The binder covered a largely helical surface of its target, a Bacteroidota cAMP-binding domain of the kind found in CRP and the regulatory subunits of cAMP-dependent protein kinases. Nonpolar side chains ran along this surface, bordered by charged groups and a few strand residues.

Target sequence: MEALITYLLQFGYLTEQQIALIKSKAHWKKLPKGASFSEAGKVSEEIGYLTEGVCRICYYNKAGEGFTRYFVYEDRFAADFSSFRDALPASEYIEAVTDCTLLVFSKEDFSYLDKAVPGWKDIFARITASVLESKMKAAGNMLVQDAQSRYLHFIEYYPGLANRVPQTMLASYLGITPSSLSRIRKSLL

Starting minibinder, 65 residues: MNEKFAKFLMGDIYKNLLTIIKLLNGDEGEVEDMVDYVKAILGGEFKEQLEEIEEALKEEVRRRR

Predicted structure:
Amino acid sequence: MEALITYLLQFGYLTEQQIALIKSKAHWKKLPKGASFSEAGKVSEEIGYLTEGVCRICYYNKAGEGFTRYFVYEDRFAADFSSFRDALPASEYIEAVTDCTLLVFSKEDFSYLDKAVPGWKDIFARITASVLESKMKAAGNMLVQDAQSRYLHFIEYYPGLANRVPQTMLASYLGITPSSLSRIRKSLL
Amino acid sequence: MNEKFAKFLMGDIYKNLLTIIKLLNGDEGEVEDMVDYVKAILGGEFKEQLEEIEEALKEEVRRRR
Repeated sequence: MEALITYLLQFGYLTEQQIALIKSKAHWKKLPKGASFSEAGKVSEEIGYLTEGVCRICYYNKAGEGFTRYFVYEDRFAADFSSFRDALPASEYIEAVTDCTLLVFSKEDFSYLDKAVPGWKDIFARITASVLESKMKAAGNMLVQDAQSRYLHFIEYYPGLANRVPQTMLASYLGITPSSLSRIRKSLL
Repeated sequence: MNEKFAKFLMGDIYKNLLTIIKLLNGDEGEVEDMVDYVKAILGGEFKEQLEEIEEALKEEVRRRR
């Protein structure tokens, strides 16, 4: 709970009374490995702050093959903000890669806080911008042509995740085969 | 560059900037500022796509009046 409050305070001022109110609306949720937090084609009904575990943003083609867009790990929101805020169908899945623990807000909780906390919308606009900025900086990994360079960039920008996610998902994120990833990891010993 | 990832990134930028504009009831000037910031992060490779995003966002701002 305190990790979420510390995160929110980076983006705006909150009184002690407002913090207590936010804590009263945030709900703990456990998301088992492999479960979806948000499903492509459905409107996202909640947003979540990830306190433990790893999620990925991904999509599936018509053949059922999964493609990893991004990873999300501790002290970050796992959310489709546009789907949640604008009631639009989500374009991708948010899936647990490990067992996860989140603090979630429903649409009802969020609507209440919009009314009760001055600047709540400003805080979430800044969070949305911060998440987008992180995604764009991570995109530097995908701008390089060389698979080894993409892997080294991943290690730099996602510390510790190479050993926390399945090789198949990491290979998917990097746009290479699992065997190519294995060769790259071995060559860097 | 991975063409599939680049298309996803452009779509994600559009959706998130639109969400921000709606949250802040932003105007066309704020659209310009946000797109300029995205251009600064990504560099010149996506200039044409980002200009298309800027115009689409400005159209949404005009419709909301």

All structures and binding outcomes described here were computational predictions, and none was measured. The starting design, which served as the first lead, laid its first helix along the site with support from its second. Each variant was made from the current lead, the best design up to that point, and compared with it.

The first variant combined Asp12Asn and Asn16Trp. Binder Asp12 had formed a salt bridge with target Lys135, while Asn16 lay against target Thr128 and Leu132. Predicted affinity fell sharply, and the binder could no longer be placed reliably. The lost charge, the bulky indole or both may have been responsible.

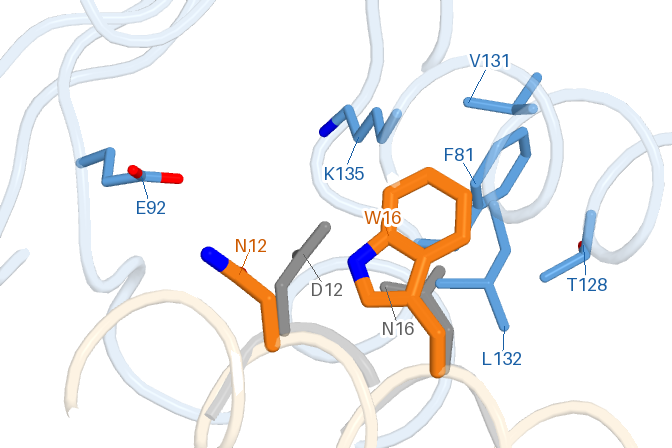
Asn16Trp and Asp12Asn, with old side chains in gray, new ones in orange and target residues, including Glu92, Leu132 and Lys135, in blue. These views use one predicted model apiece and draw its polar contacts as dashes; only those that persist from model to model count as bonds in the text.

Next, Asn16Leu was paired with Phe8Leu, which replaced a ring touching target Arg69, Tyr70 and Glu92. This variant was a better predicted binder and became the current lead. Leu8 met target Tyr59 and Arg69, while Leu16 kept the asparagine's neighbors and added target Phe81 and Lys135. Binder Asp12 switched its salt bridge to Arg69. Leucine probably suited the nonpolar surroundings of position 16 better than an amide, although either substitution could have contributed.

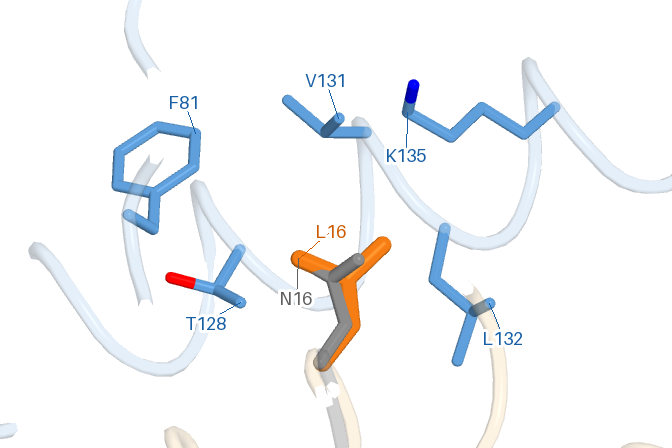
Asn16Leu among target Phe81, Thr128, Val131, Leu132 and Lys135.

Leu9Val, Thr19Ile and Ala40Glu followed. Leu9 had rested on target Ala139 and Thr19 on target Thr128, whereas Ala40 had no stable partner. The result was a large predicted loss. No dependable model of the complex emerged, so contacts could not reveal the cause.

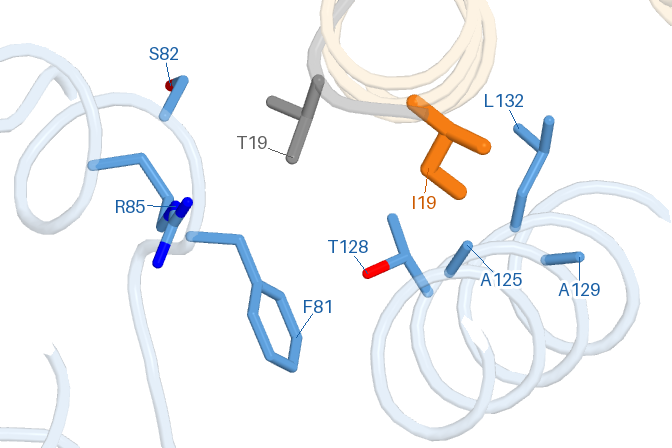
Thr19Ile, overlaid on the earlier design's pose, near target Phe81, Arg85 and Thr128.

Ile13Val shortened a side chain lying on target Leu132, and Lys15Asn replaced a hydrogen bond donor to target Ser91. Predicted affinity rose, and both substitutions were carried forward. Val13 still reached Leu132, Asn15 settled against target Ser82, and the backbone of binder Leu8 gained a hydrogen bond to target Arg69. The smaller side chains may have let the helix seat more comfortably.

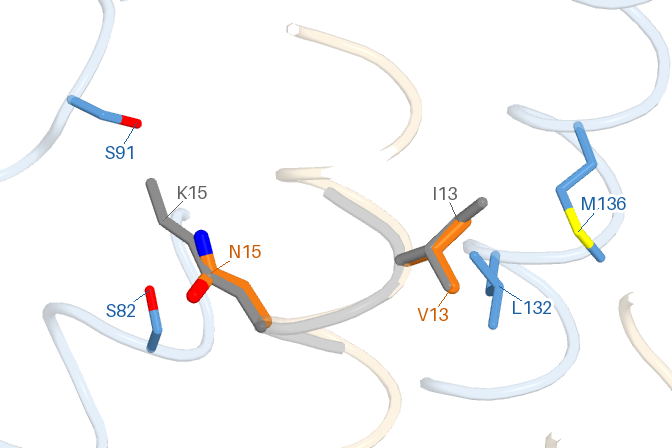
Ile13Val and Lys15Asn with target Ser82, Ser91, Leu132 and Met136.

In the current lead, Leu8 touched target Tyr59 and Arg69, and the loop residue Phe46 touched target Leu143. Substituting them with Leu8Trp and Phe46Ile gave a poorer predicted binder. Tryptophan found no additional partners, Ile46 lost hold of Leu143, and binder Lys4 left Tyr59. The larger ring apparently offered nothing to offset the lost packing.

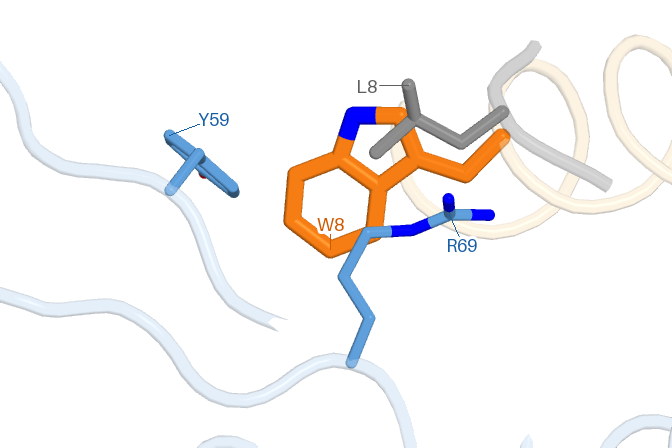
Leu8Trp beside target Tyr59 and Arg69.

Phe5Tyr added a hydroxyl to a ring resting on target Ala139, Met142 and Leu143, while Val13Leu enlarged the residue facing target Leu132. Together they were expected to reduce affinity. Both residues kept their partners, leaving no clear explanation in the contacts, though a hydroxyl can be costly to bury on a nonpolar patch.

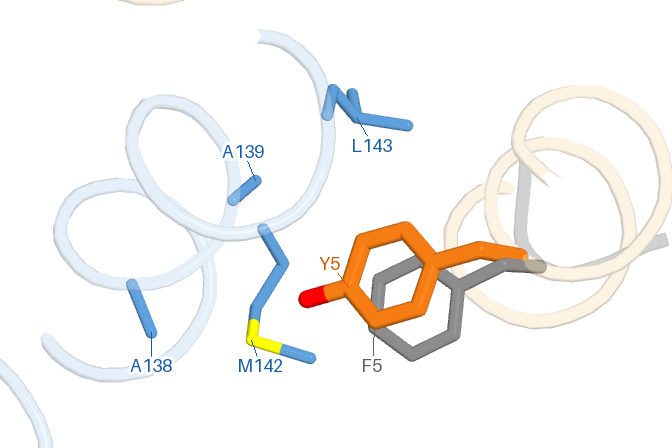
Phe5Tyr against target Ala139, Met142 and Leu143.

Val13Phe and Leu42Phe put aromatic rings where aliphatic side chains had met target Leu132 and Met136, respectively. Predicted affinity fell. Yet Phe13 now also reached Met136, and Phe42 extended to target Ala139 and Leu143. Wider contact did not ensure a better fit, perhaps because the rings crowded the interface.

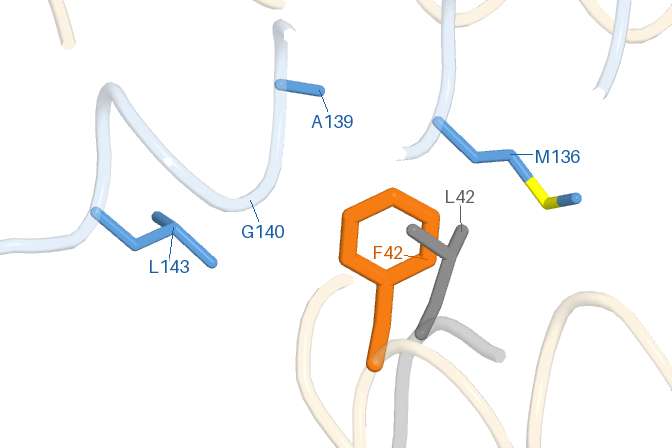
Leu42Phe with target Met136, Ala139, Gly140 and Leu143.

Lys4Met altered a residue leaning on target Tyr59, and Tyr37His replaced a second-helix residue hydrogen bonded to target Glu133. Predicted affinity was essentially unchanged, so the current lead was kept. Met4 only grazed Tyr59 and His37 had no lasting contact, suggesting that neither original interaction was essential.

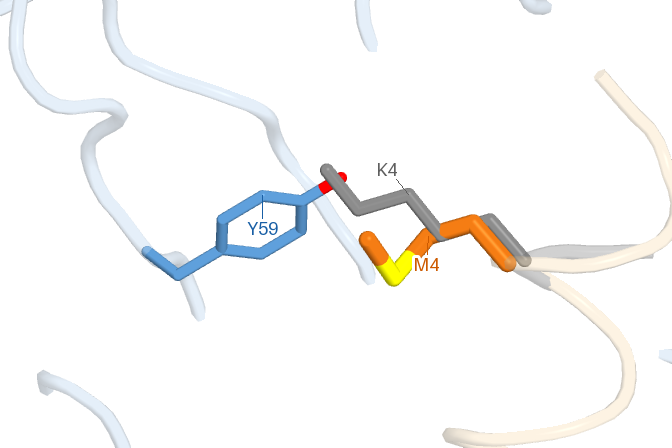
Lys4Met next to target Tyr59.

Leu8Phe restored the starting residue beside target Tyr59 and Arg69. It came with Leu23Trp, at a position covering target Lys121, Phe124 and Ala125. The pair produced a predicted loss. Phe8 retained the leucine's contacts, and Trp23 added target Phe81, Arg85 and Phe110. Excess bulk at either position was a possible cause, but the contacts alone did not show one.

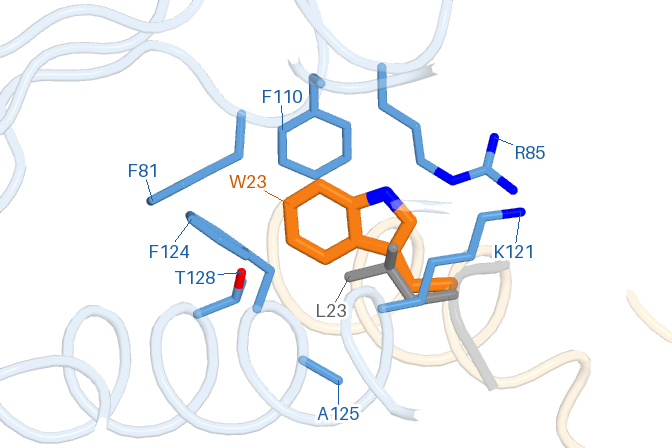
Leu23Trp among target Phe81, Arg85, Phe110, Lys121 and Phe124.

Asn2Ser and Ala6Ile changed two residues that only brushed target Leu143. They were joined by Thr19Ile, where threonine now hydrogen bonded to target Arg85 and touched target Thr128. The variant was about as good a predicted binder as the current lead and was not adopted. Ser2 and Ile6 made little or no contact, while Ile19 lay against target Phe81, Ser82 and Thr128. Nonpolar packing may have compensated for the missing hydrogen bond.

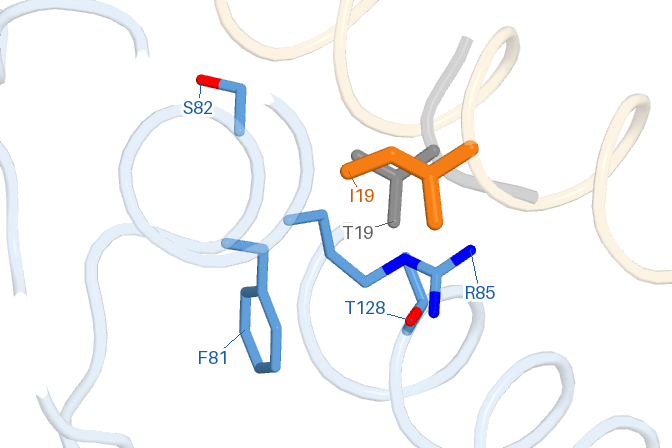
Thr19Ile with target Phe81, Ser82, Arg85 and Thr128.

Leu18Gln, Thr19Asp and Leu23Tyr made the first helix more polar. On the target, Leu18 had skimmed Arg85, Thr19 had hydrogen bonded to it, and Leu23 had covered Lys121, Phe124 and Ala125. Predicted affinity fell steeply. Gln18 had no steady partner, and Tyr23 gained a hydrogen bond to target Asp114 but left Phe124 and Ala125. Asp19 sat close to target Asp86, so charge repulsion probably compounded the altered packing.

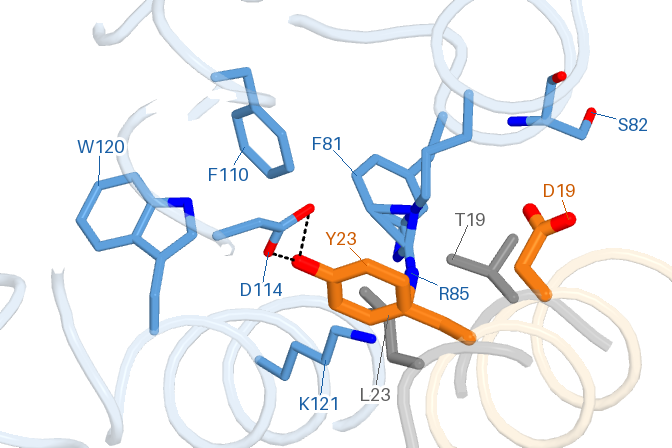
Leu23Tyr and Thr19Asp near target Phe81, Ser82, Arg85, Asp114 and Lys121.

Leu8Glu introduced a charge where leucine met target Tyr59 and Arg69, and Val38Gln introduced an amide where valine met target Met136. This was a far poorer predicted binder. Glu8 formed a salt bridge with Arg69 but lost Tyr59, while Gln38 shifted from Met136 to target Leu132. The new ion pair seemingly could not repay the loss of hydrophobic contact.

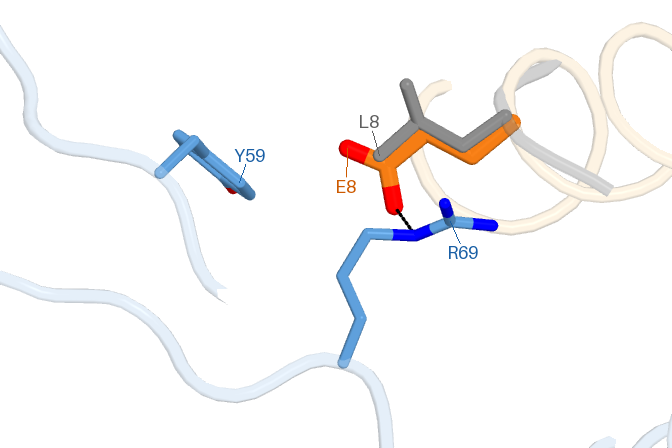
Leu8Glu facing target Tyr59 and Arg69.

Leu9Val returned, this time with Asp33Glu and Gln49Glu. Leu9 had touched target Met136 and Ala139, whereas the other two positions, in the second and third helices, had no regular target partners. The combination brought a predicted gain and became the current lead. Val9 kept both contacts, and neither glutamate engaged the target. Binder Met1, Leu16 and Val38 picked up target Met142, Val131 and Leu132, respectively. A small repositioning may have helped, but no single substitution could be credited.

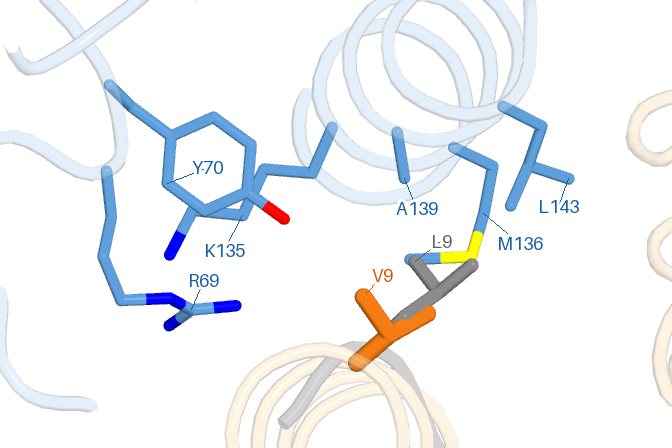
Leu9Val with nearby target residues, including Lys135, Met136 and Ala139.

Another variant carried Leu8Gly, Val9Phe and Thr19Gln. On the target, Leu8 had contacted Tyr59 and Arg69, Val9 had met Met136 and Ala139, and Thr19 had spanned Arg85 and Thr128. The set was expected to reduce affinity. Phe9 added target Lys135, and Gln19 hydrogen bonded to target Arg85 and Asp86, but Gly8 offered only a backbone hydrogen bond to Arg69. Glycine's lack of a side chain and low helix propensity may have outweighed the additions.

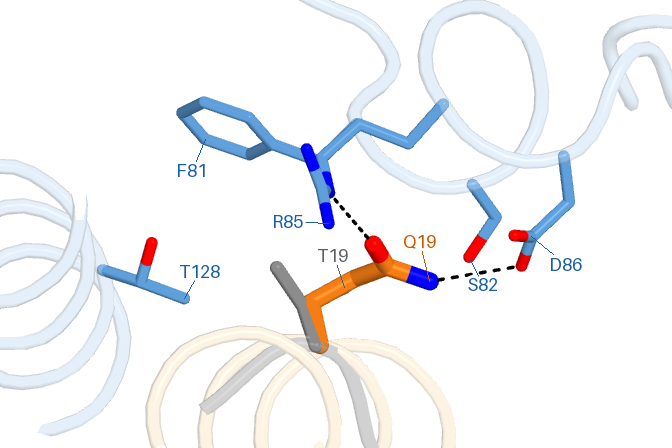
Thr19Gln among target Phe81, Arg85, Asp86 and Thr128.

Asp12Ala and Leu18Ala trimmed two side chains. Asp12, although near the like charge of target Glu92, had made a salt bridge with target Arg69 and a hydrogen bond to target Tyr70. Leu18 had rested on target Arg85. A large predicted loss followed, with no trustworthy binding orientation. The resemblance to the variant containing Asp12Asn suggested that the carboxylate helped position the helix, although it was never changed alone.

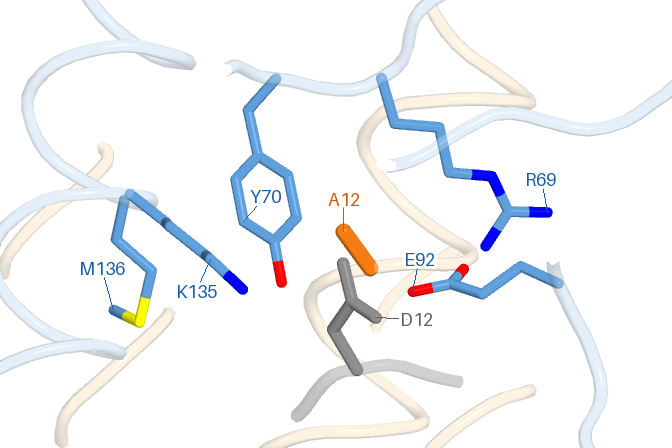
Asp12Ala near target Arg69, Tyr70, Glu92 and Lys135.

Leu8Met and Val13Met replaced branched side chains, the first lying on target Tyr59 and Arg69 and the second now on target Met136. Predicted affinity dropped far below that of the current lead. Both methionines kept those partners, and only the contact between binder Met1 and target Met142 disappeared. Methionine's flexibility may have carried a cost, but the contacts did not explain so large a change.

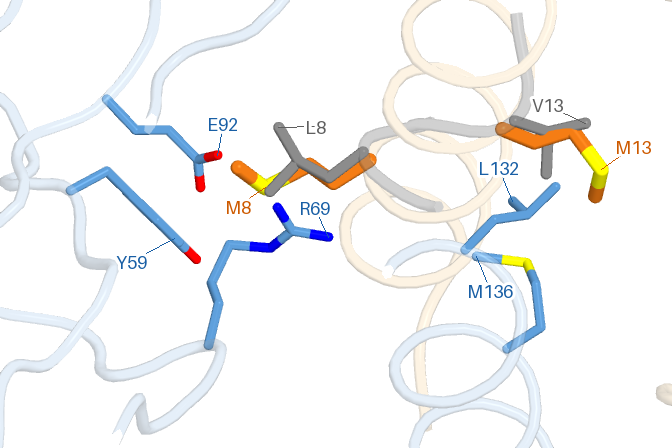
Leu8Met and Val13Met with target Tyr59, Arg69, Leu132 and Met136.

Thr19Phe was combined with Val38Lys. The threonine had engaged target Arg85 and Thr128, and the valine had sat against target Leu132 and Met136. These substitutions were expected to reduce affinity greatly, and the complex could not be modelled with confidence. A charge against that nonpolar patch, or an oversized ring at position 19, could have disrupted the fit.

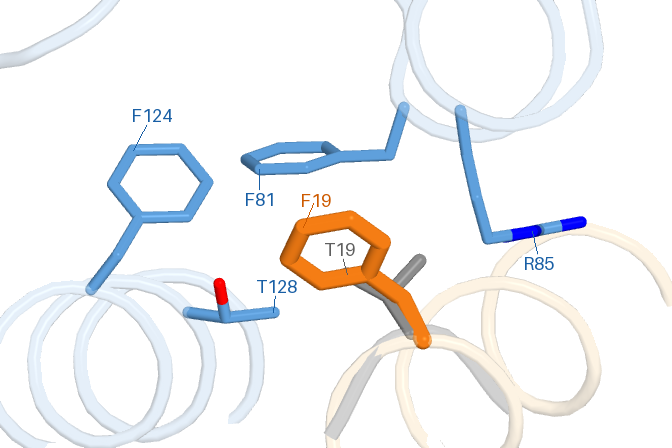
Thr19Phe, overlaid on the earlier design's pose, near target Phe81, Arg85, Phe124 and Thr128.

The best design overall therefore carried Phe8Leu, Leu9Val, Ile13Val, Lys15Asn, Asn16Leu, Asp33Glu and Gln49Glu. It was a far better predicted binder than the starting design, with a confidently modelled interface.

Final sequence: MNEKFAKLVMGDVYNLLLTIIKLLNGDEGEVEEMVDYVKAILGGEFKEELEEIEEALKEEVRRRR

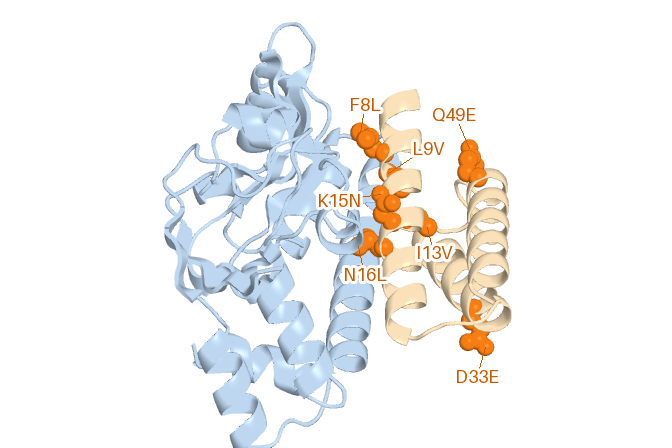
The final complex, with the target in pale blue, the binder in pale orange and side chains that differ from the start as orange spheres.

Against this target, the predictions favored a helix with a mostly hydrophobic face of moderate bulk. Binder Phe5, Val9 and Val13 covered the patch formed by target Met136, Ala139 and Met142. Binder Leu16, Leu17, Ile20 and Leu23 continued the strip from target Leu132 toward Phe124, while Val38, Ile41 and Leu42 of the second helix closed around target Met136. Near the target's strands, the favored arrangement was leucine at binder position 8, against Tyr59 and Arg69, and aspartate at position 12, paired with Arg69 and Tyr70. Binder position 19 accommodated a compact, branched residue, either threonine or isoleucine.

Because substitutions were always tested in groups, the cautions for individual positions remained inferences. The predictions disfavored removing the charge at binder position 12, enlarging Val13, replacing Leu8, putting an acid near target Asp86, and making binder position 38 polar or charged. Every variant that introduced a phenylalanine, tyrosine or tryptophan was a poorer predicted binder, even when the ring touched more of the target.